Q: The target is a HicB family protein from Candidatus Atribacteria bacterium HGW-Atribacteria-1, with this sequence: MKKEMIYIILTYMINKEDKMFFAHCPELDIASQGETVEEANNNLKDAVILYLDTIEELGTREEIFKKRNIKIYHYKPKPTSRKINMPKSYNNFPFITQQAMSIT

The starting design is a 74-residue minibinder: NDEEEVEIDEEILEEVKEAVEEIAKENKLEVKKPKLKTLKDAKEVLKEILKQPPDVPNLSPLLIALYKIKRKLR

Predicted structure:
Amino acid sequence: MKKEMIYIILTYMINKEDKMFFAHCPELDIASQGETVEEANNNLKDAVILYLDTIEELGTREEIFKKRNIKIYHYKPKPTSRKINMPKSYNNFPFITQQAMSIT
Amino acid sequence: NDEEEVEIDEEILEEVKEAVEEIAKENKLEVKKPKLKTLKDAKEVLKEILKQPPDVPNLSPLLIALYKIKRKLR
């Protein structure tokens, strides 16, 4: 059988609260935090990867994506995505980005 | 596999235990209490939680604790 290349699009929202930054992935309802925007974003990405790896291993991934209305793409989608290369201090929150993620 | 046998720092281990207790309490789940010493042990607990209702809320504290362990291995 031929391996399928599959992708999903995830949203990363970053907010500042006092001196901390909070990152949230609404599609998976996963949150993280950090002392900088970059730290909060990287922590969220690490948490998302761990979660996705776990549900793939358990075989529940498709059921969860269906329940959460996460669309599966069989080609690399072209969302409006930007790598976050941000200064440590930012005044215009929330930052919202979307990225395609391979989950093959 | 060698990375998964690394013993968990005592402070992070307590964070993992607290996160698991909160998830179990909030979702009225019974989670087996395995001996938690290594990253592998913690990953098994995560898998056990996710085998129950496939959509368990409030996973973030546990996921945070686990990636802290993985980050210290780098």

A: The structures and binding outcomes discussed here are all computed, with no measurements behind them.

Q: For the first trial, what would you expect from P57K in the binder?

A: Expect much stronger binding, probably, so this becomes the working design. The contacts don't explain the gain: neither proline nor lysine at this loop position steadily touches the target, and binder Y67 even loses its hydrogen bond to target N43. Removing proline might let the loop settle more comfortably.

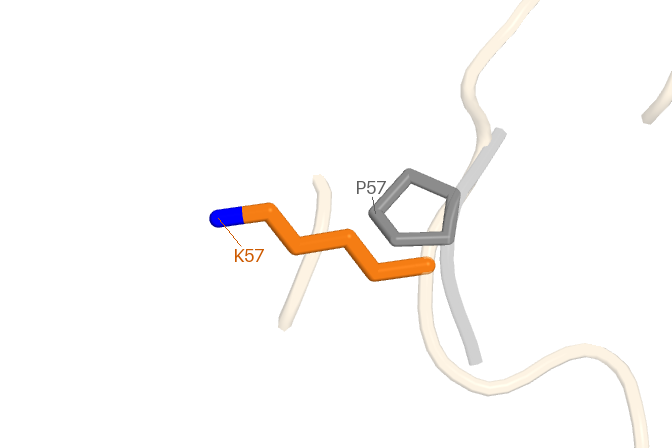
P57K is shown with the old side chain gray and the new one orange; target residues, blue in close-ups, are too distant to appear. Only one of the repeated predictions is pictured each time, with dashes for its possible hydrogen bonds; only those that persist from model to model count as bonds in the text.

Q: Does K51R/R71K favor or disfavor binding?

A: It is predicted to disfavor binding and is dropped. In helix 2, arginine at 51 rests against target L58 as lysine does. In helix 3, lysine at 71 loses arginine's hydrogen bond to target N43 and salt bridge to D46, while binder Y67 lets go of target S32 and A47. Those losses may explain the decline, though neither mutation is tested alone.

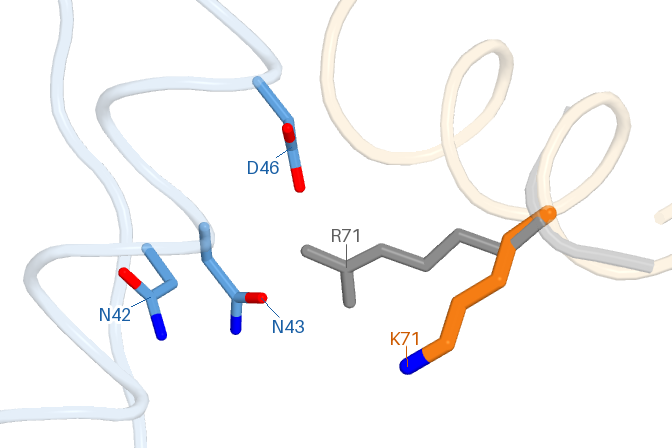
Binder R71K is shown with target N42, N43 and D46.

Q: Estimate whether I64Q/Y67K improves, impairs or maintains binding.

A: It likely impairs binding greatly, by the prediction, so the working design stands. In helix 3, glutamine at 64 keeps isoleucine's contact with target S32 and adds a hydrogen bond. Tyrosine at 67 bonds to target S32 and lies against N43, D46 and A47, whereas lysine meets only D46. Replacing two largely nonpolar side chains with flexible polar ones may cost more than the new bond returns.

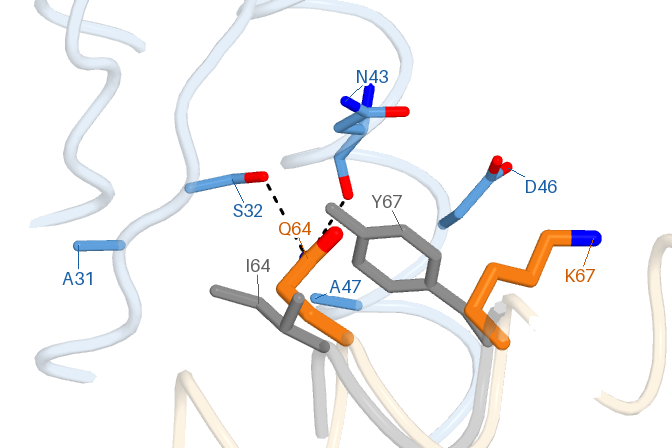
Binder Y67K and I64Q appear with target S32, N43, D46 and A47.

Q: Does L50Y/K51V lose or gain affinity relative to the working design?

A: It loses a great deal of predicted affinity and is set aside. In the working design, binder L50 in helix 2 sits against target Y51 and T54, and binder K51 against target L58. The variant cannot be placed reliably, so its contacts are unknown. Tyrosine may fit poorly there, or valine may weaken the helix.

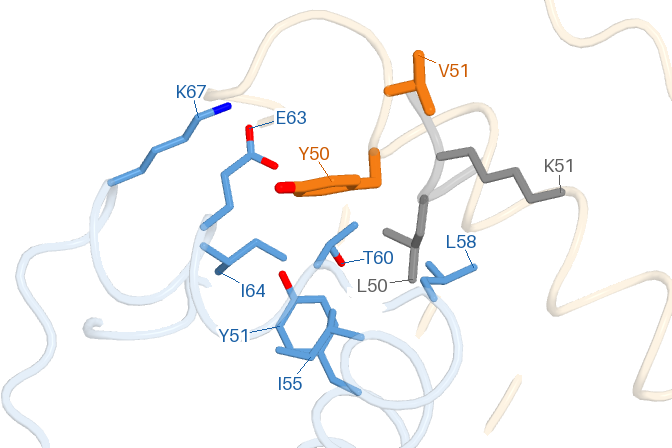
Binder L50Y/K51V is shown with target residues including Y51, I55 and L58.

Q: Is binding worse or better with K47A/D55T/Y67M?

A: Far worse, as modelled, and nothing is kept. Alanine at 47 in helix 2 gives up the salt bridge to target E57 and only grazes T54 and L58. Threonine at loop position 55 loses the salt bridges to target K67 and R68. Methionine at 67 contacts target D46, A47 and L50 but lacks tyrosine's bond to S32. A new contact between binder P54 and target K67 apparently cannot offset all this.

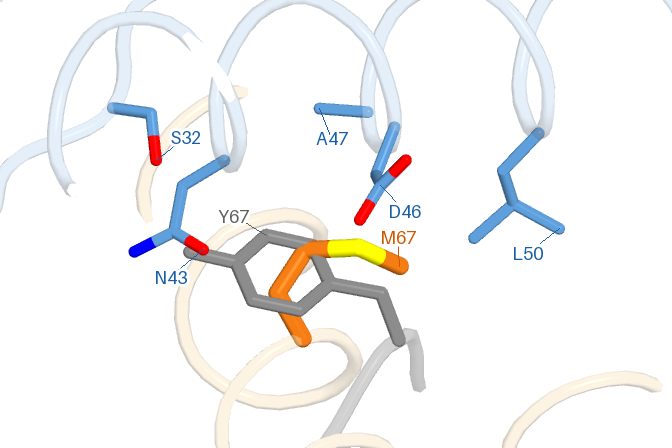
Binder Y67M appears among target S32, N43, D46, A47 and L50.

Q: What would you expect from K47R/K51D?

A: Expect much weaker binding, so the working design stays. Arginine at 47 preserves the salt bridge to target E57, and both positions still touch target L58. The losses lie elsewhere: binder D55 parts from target K67, and binder Y67 loses its bond to target S32. The charge reversal at 51, near acidic target E57, might shift the binder.

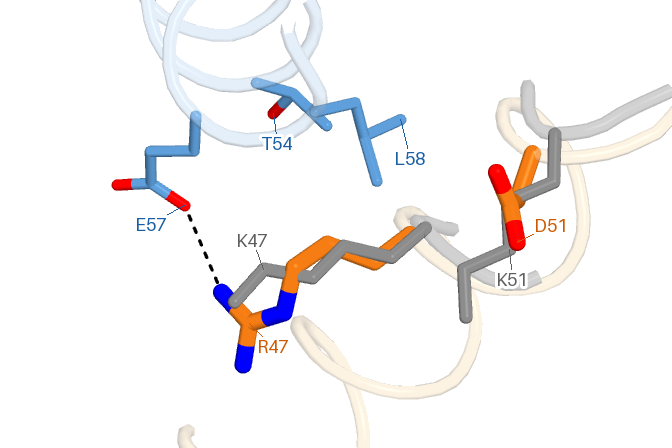
Binder K47R/K51D is drawn beside target T54, E57 and L58.

Q: Comment on whether D55E/Y67V favors or disfavors binding.

A: It favors binding in the prediction, and both mutations join the working design. Glutamate at 55 keeps the salt bridge to target R68 but not K67. Valine at 67 retains only the contact with target D46, while binder I64 now reaches target N43. A compact nonpolar residue may let helix 3 seat better, though the credit could belong to either mutation.

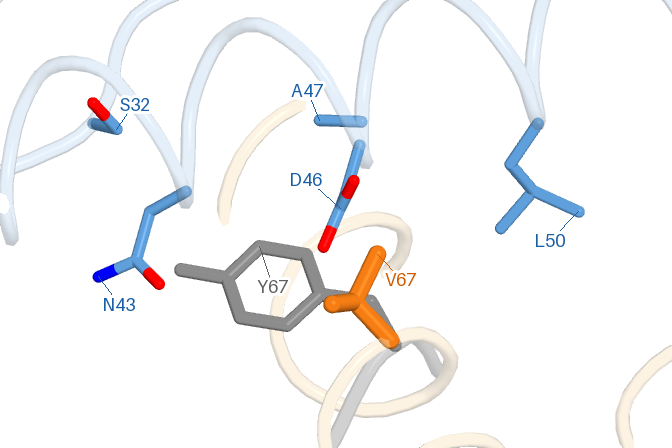
Binder Y67V is shown with target S32, N43, D46, A47 and L50.

Q: Would K47Q/E55F/R71K improve, impair or maintain binding?

A: It is predicted to maintain binding at about the same level, and is not adopted. Glutamine at 47 trades the salt bridge with target E57 for a hydrogen bond and still touches L58. Phenylalanine at 55 lies along target K67 and R68 instead of pairing charges. This time lysine at 71 keeps both links to target N43 and D46, so its behavior seems to depend on the surrounding sequence.

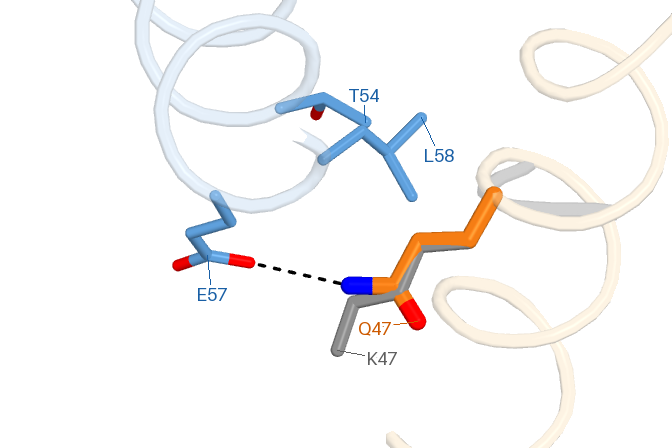
Binder K47Q appears with target T54, E57 and L58.

Q: Does the P54Q/V67Y/R71H variant lose or gain affinity?

A: It loses computed affinity heavily and is discarded. Loop position 54 has no lasting target contact either way. The restored tyrosine at 67 bonds to target N43 and touches D46, but binder I64 loses its contact with N43. Histidine at 71 offers only a hydrogen bond to target D46. Being shorter and mostly uncharged, it is probably a poor substitute for arginine.

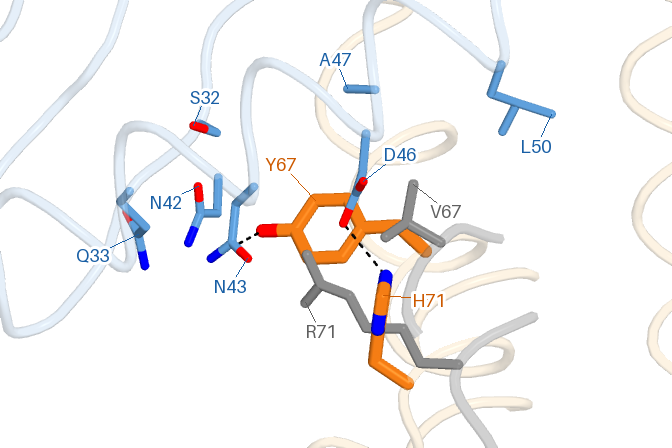
Binder V67Y and R71H are drawn with target residues including N43, D46 and A47.

Q: Is binding worse or better with L46P/L50I/L66M?

A: Much worse in the prediction, so the leucines stay. Binder L46 and L50 in helix 2 and L66 in helix 3 together cover target L50, Y51 and T54. No dependable bound arrangement emerges for the variant. Proline disrupting helix 2 is a plausible cause, but this trial cannot separate it from the other shape changes.

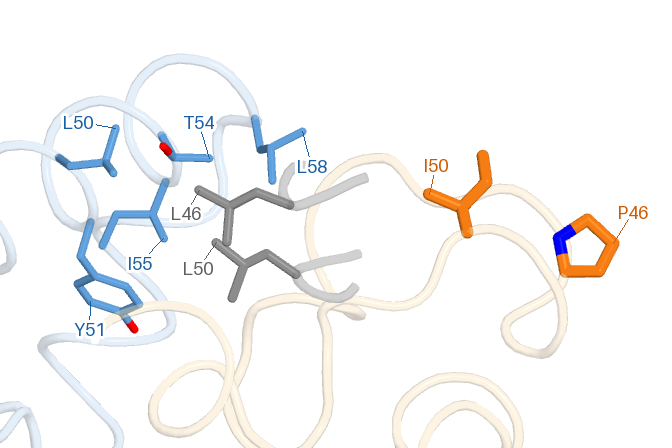
Binder L50I and L46P are overlaid on the earlier design's pose, beside target L50, Y51 and T54.

Q: What would you expect if K47G/L63A were applied?

A: Expect far weaker binding, with neither mutation retained. Binder L63 in helix 3 nestles among target I30, A47, L50 and Y51, while binder K47 pairs with target E57. The variant's placement is too uncertain to read contacts from. Alanine probably leaves that hydrophobic patch underfilled, and glycine removes a charge and may loosen helix 2.

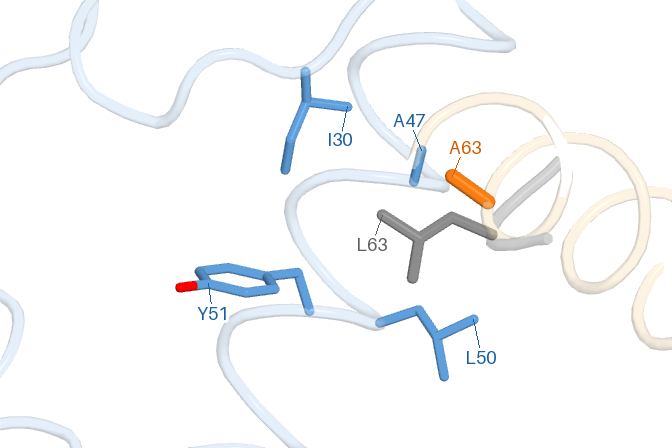
Binder L63A is superimposed on the earlier design's pose, with target I30, A47, L50 and Y51.

Q: Does S60D/V67G/R71Q favor or disfavor binding?

A: It strongly disfavors modelled binding and is dropped. Aspartate at 60 in helix 3 keeps serine's hydrogen bond to the backbone of target A31 and also touches I30, but may be repelled by nearby D29. Glycine at 67 makes no steady contact, and glutamine at 71 holds target N43 without the salt bridge to D46. Binder R74 picks up that bridge, yet binder L63 and I64 lose target Y51 and N43, respectively.

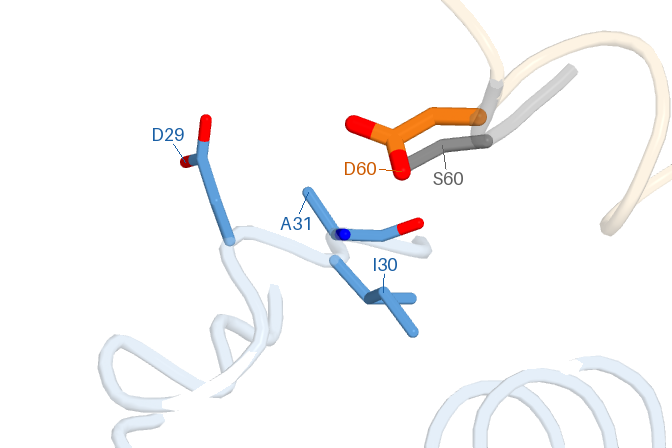
Binder S60D is shown next to target D29, I30 and A31.

Q: Estimate whether S60I alone improves, impairs or maintains binding.

A: It is expected to impair binding severely, so serine stays. Isoleucine touches target I30 and A31 but has no hydroxyl to bond with the A31 backbone. Again binder L63 loses target Y51 and binder I64 loses target N43. Since those losses also accompany aspartate, which keeps the bond, serine's small size may matter alongside its hydrogen bonding.

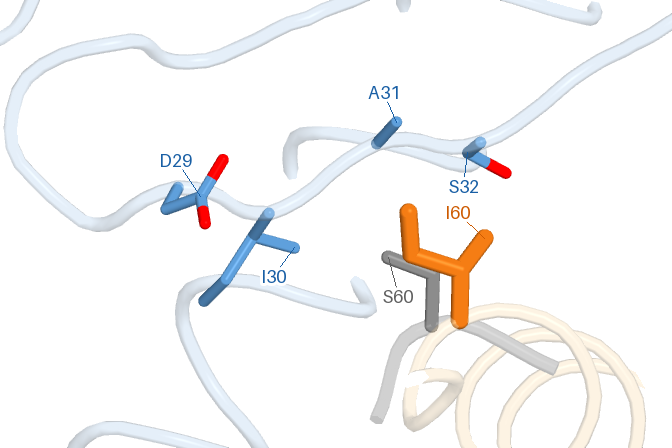
Binder S60I appears with target D29, I30, A31 and S32.

Q: Does I12L/V56P/K70Q lose or gain affinity?

A: It gains predicted affinity and becomes the working design. Position 12 in helix 1 and loop position 56 have no steady target contact before or after, and position 70 in helix 3 only brushes target L50 either way. However, binder E55 gains a hydrogen bond to target Y51. The neighboring proline might hold the loop in a helpful shape, although its effect is not isolated.

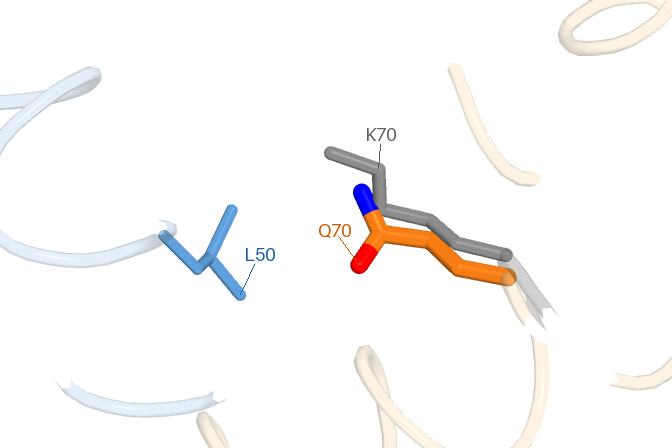
Binder K70Q is drawn beside target L50.

Q: Is binding worse or better with L50F/E55Q/V67A?

A: Worse, as computed, so these are left out. Phenylalanine at 50 keeps target Y51 and T54 and extends to I55 and L58, but binder L59 loses target Y51. Glutamine at 55 retains the bond to Y51 without the salt bridge to target R68. Alanine at 67 touches target D46 but not A47, which valine reaches in the working design. The ring's wider coverage apparently fails to compensate.

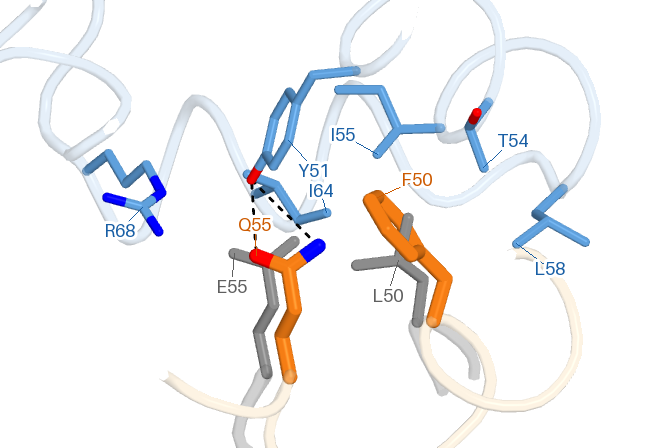
Binder L50F and E55Q appear with target residues including Y51, T54, I55, L58 and R68.

Q: What would you expect from K51G/L66A?

A: Expect weaker binding, likely, leaving the working design unchanged. Binder K51 rests on target L58 and binder L66 on target L50, and their small replacements scarcely reach either. Binder K47 also loses target L58, although binder R71 adds packing against target N43. Leaving the target's leucines less covered is a plausible cost.

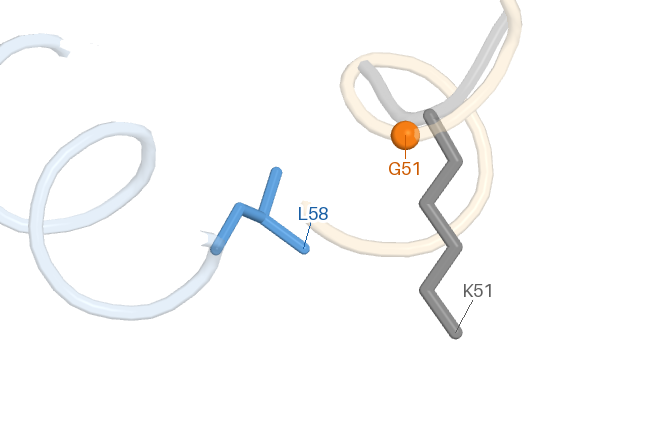
Binder K51G is shown with target L58.

Q: Which design comes out best overall?

A: The one carrying I12L/D55E/V56P/P57K/Y67V/K70Q, which has a confidently modelled interface and is predicted to bind far better than the start: NDEEEVEIDEELLEEVKEAVEEIAKENKLEVKKPKLKTLKDAKEVLKEILKQPPEPKNLSPLLIALVKIQRKLR

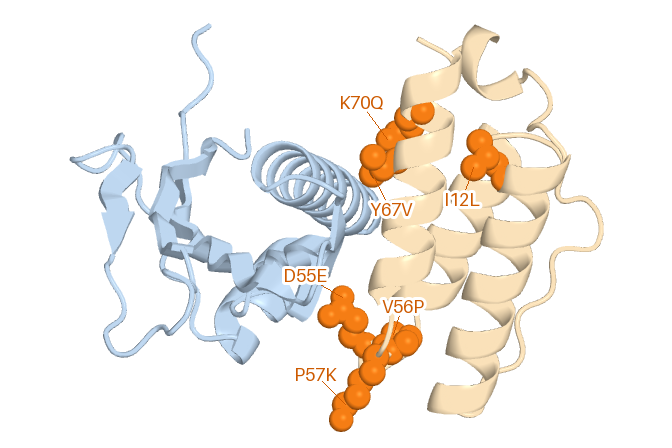
The final complex shows the target in pale blue and the binder in pale orange, with side chains that differ from the start as orange spheres.

Q: What does this target want from a binder?

A: The predictions favor a nonpolar center, with binder leucines at 46, 50, 59, 63 and 66 covering target I30, L50, Y51 and T54. Beside it, they favor a small serine at 60 bonding to the target A31 backbone, isoleucine at 64 against target S32 and N43, and compact valine at 67 against target D46 and A47.

Around the edge, they favor complementary charges: binder K47 with target E57, binder R71 with target D46, and binder E55 with target R68, plus binder K51 covering target L58. Substitutes that preserve contact can be tolerated at 47, 55 and 71. The loop matters even where it doesn't touch, as P57K shows.

They argue against bulk at 60 and, less certainly because those mutations come in groups, against proline or glycine in the contacting helices, shrinking or enlarging the central leucines, and a negative charge at 51.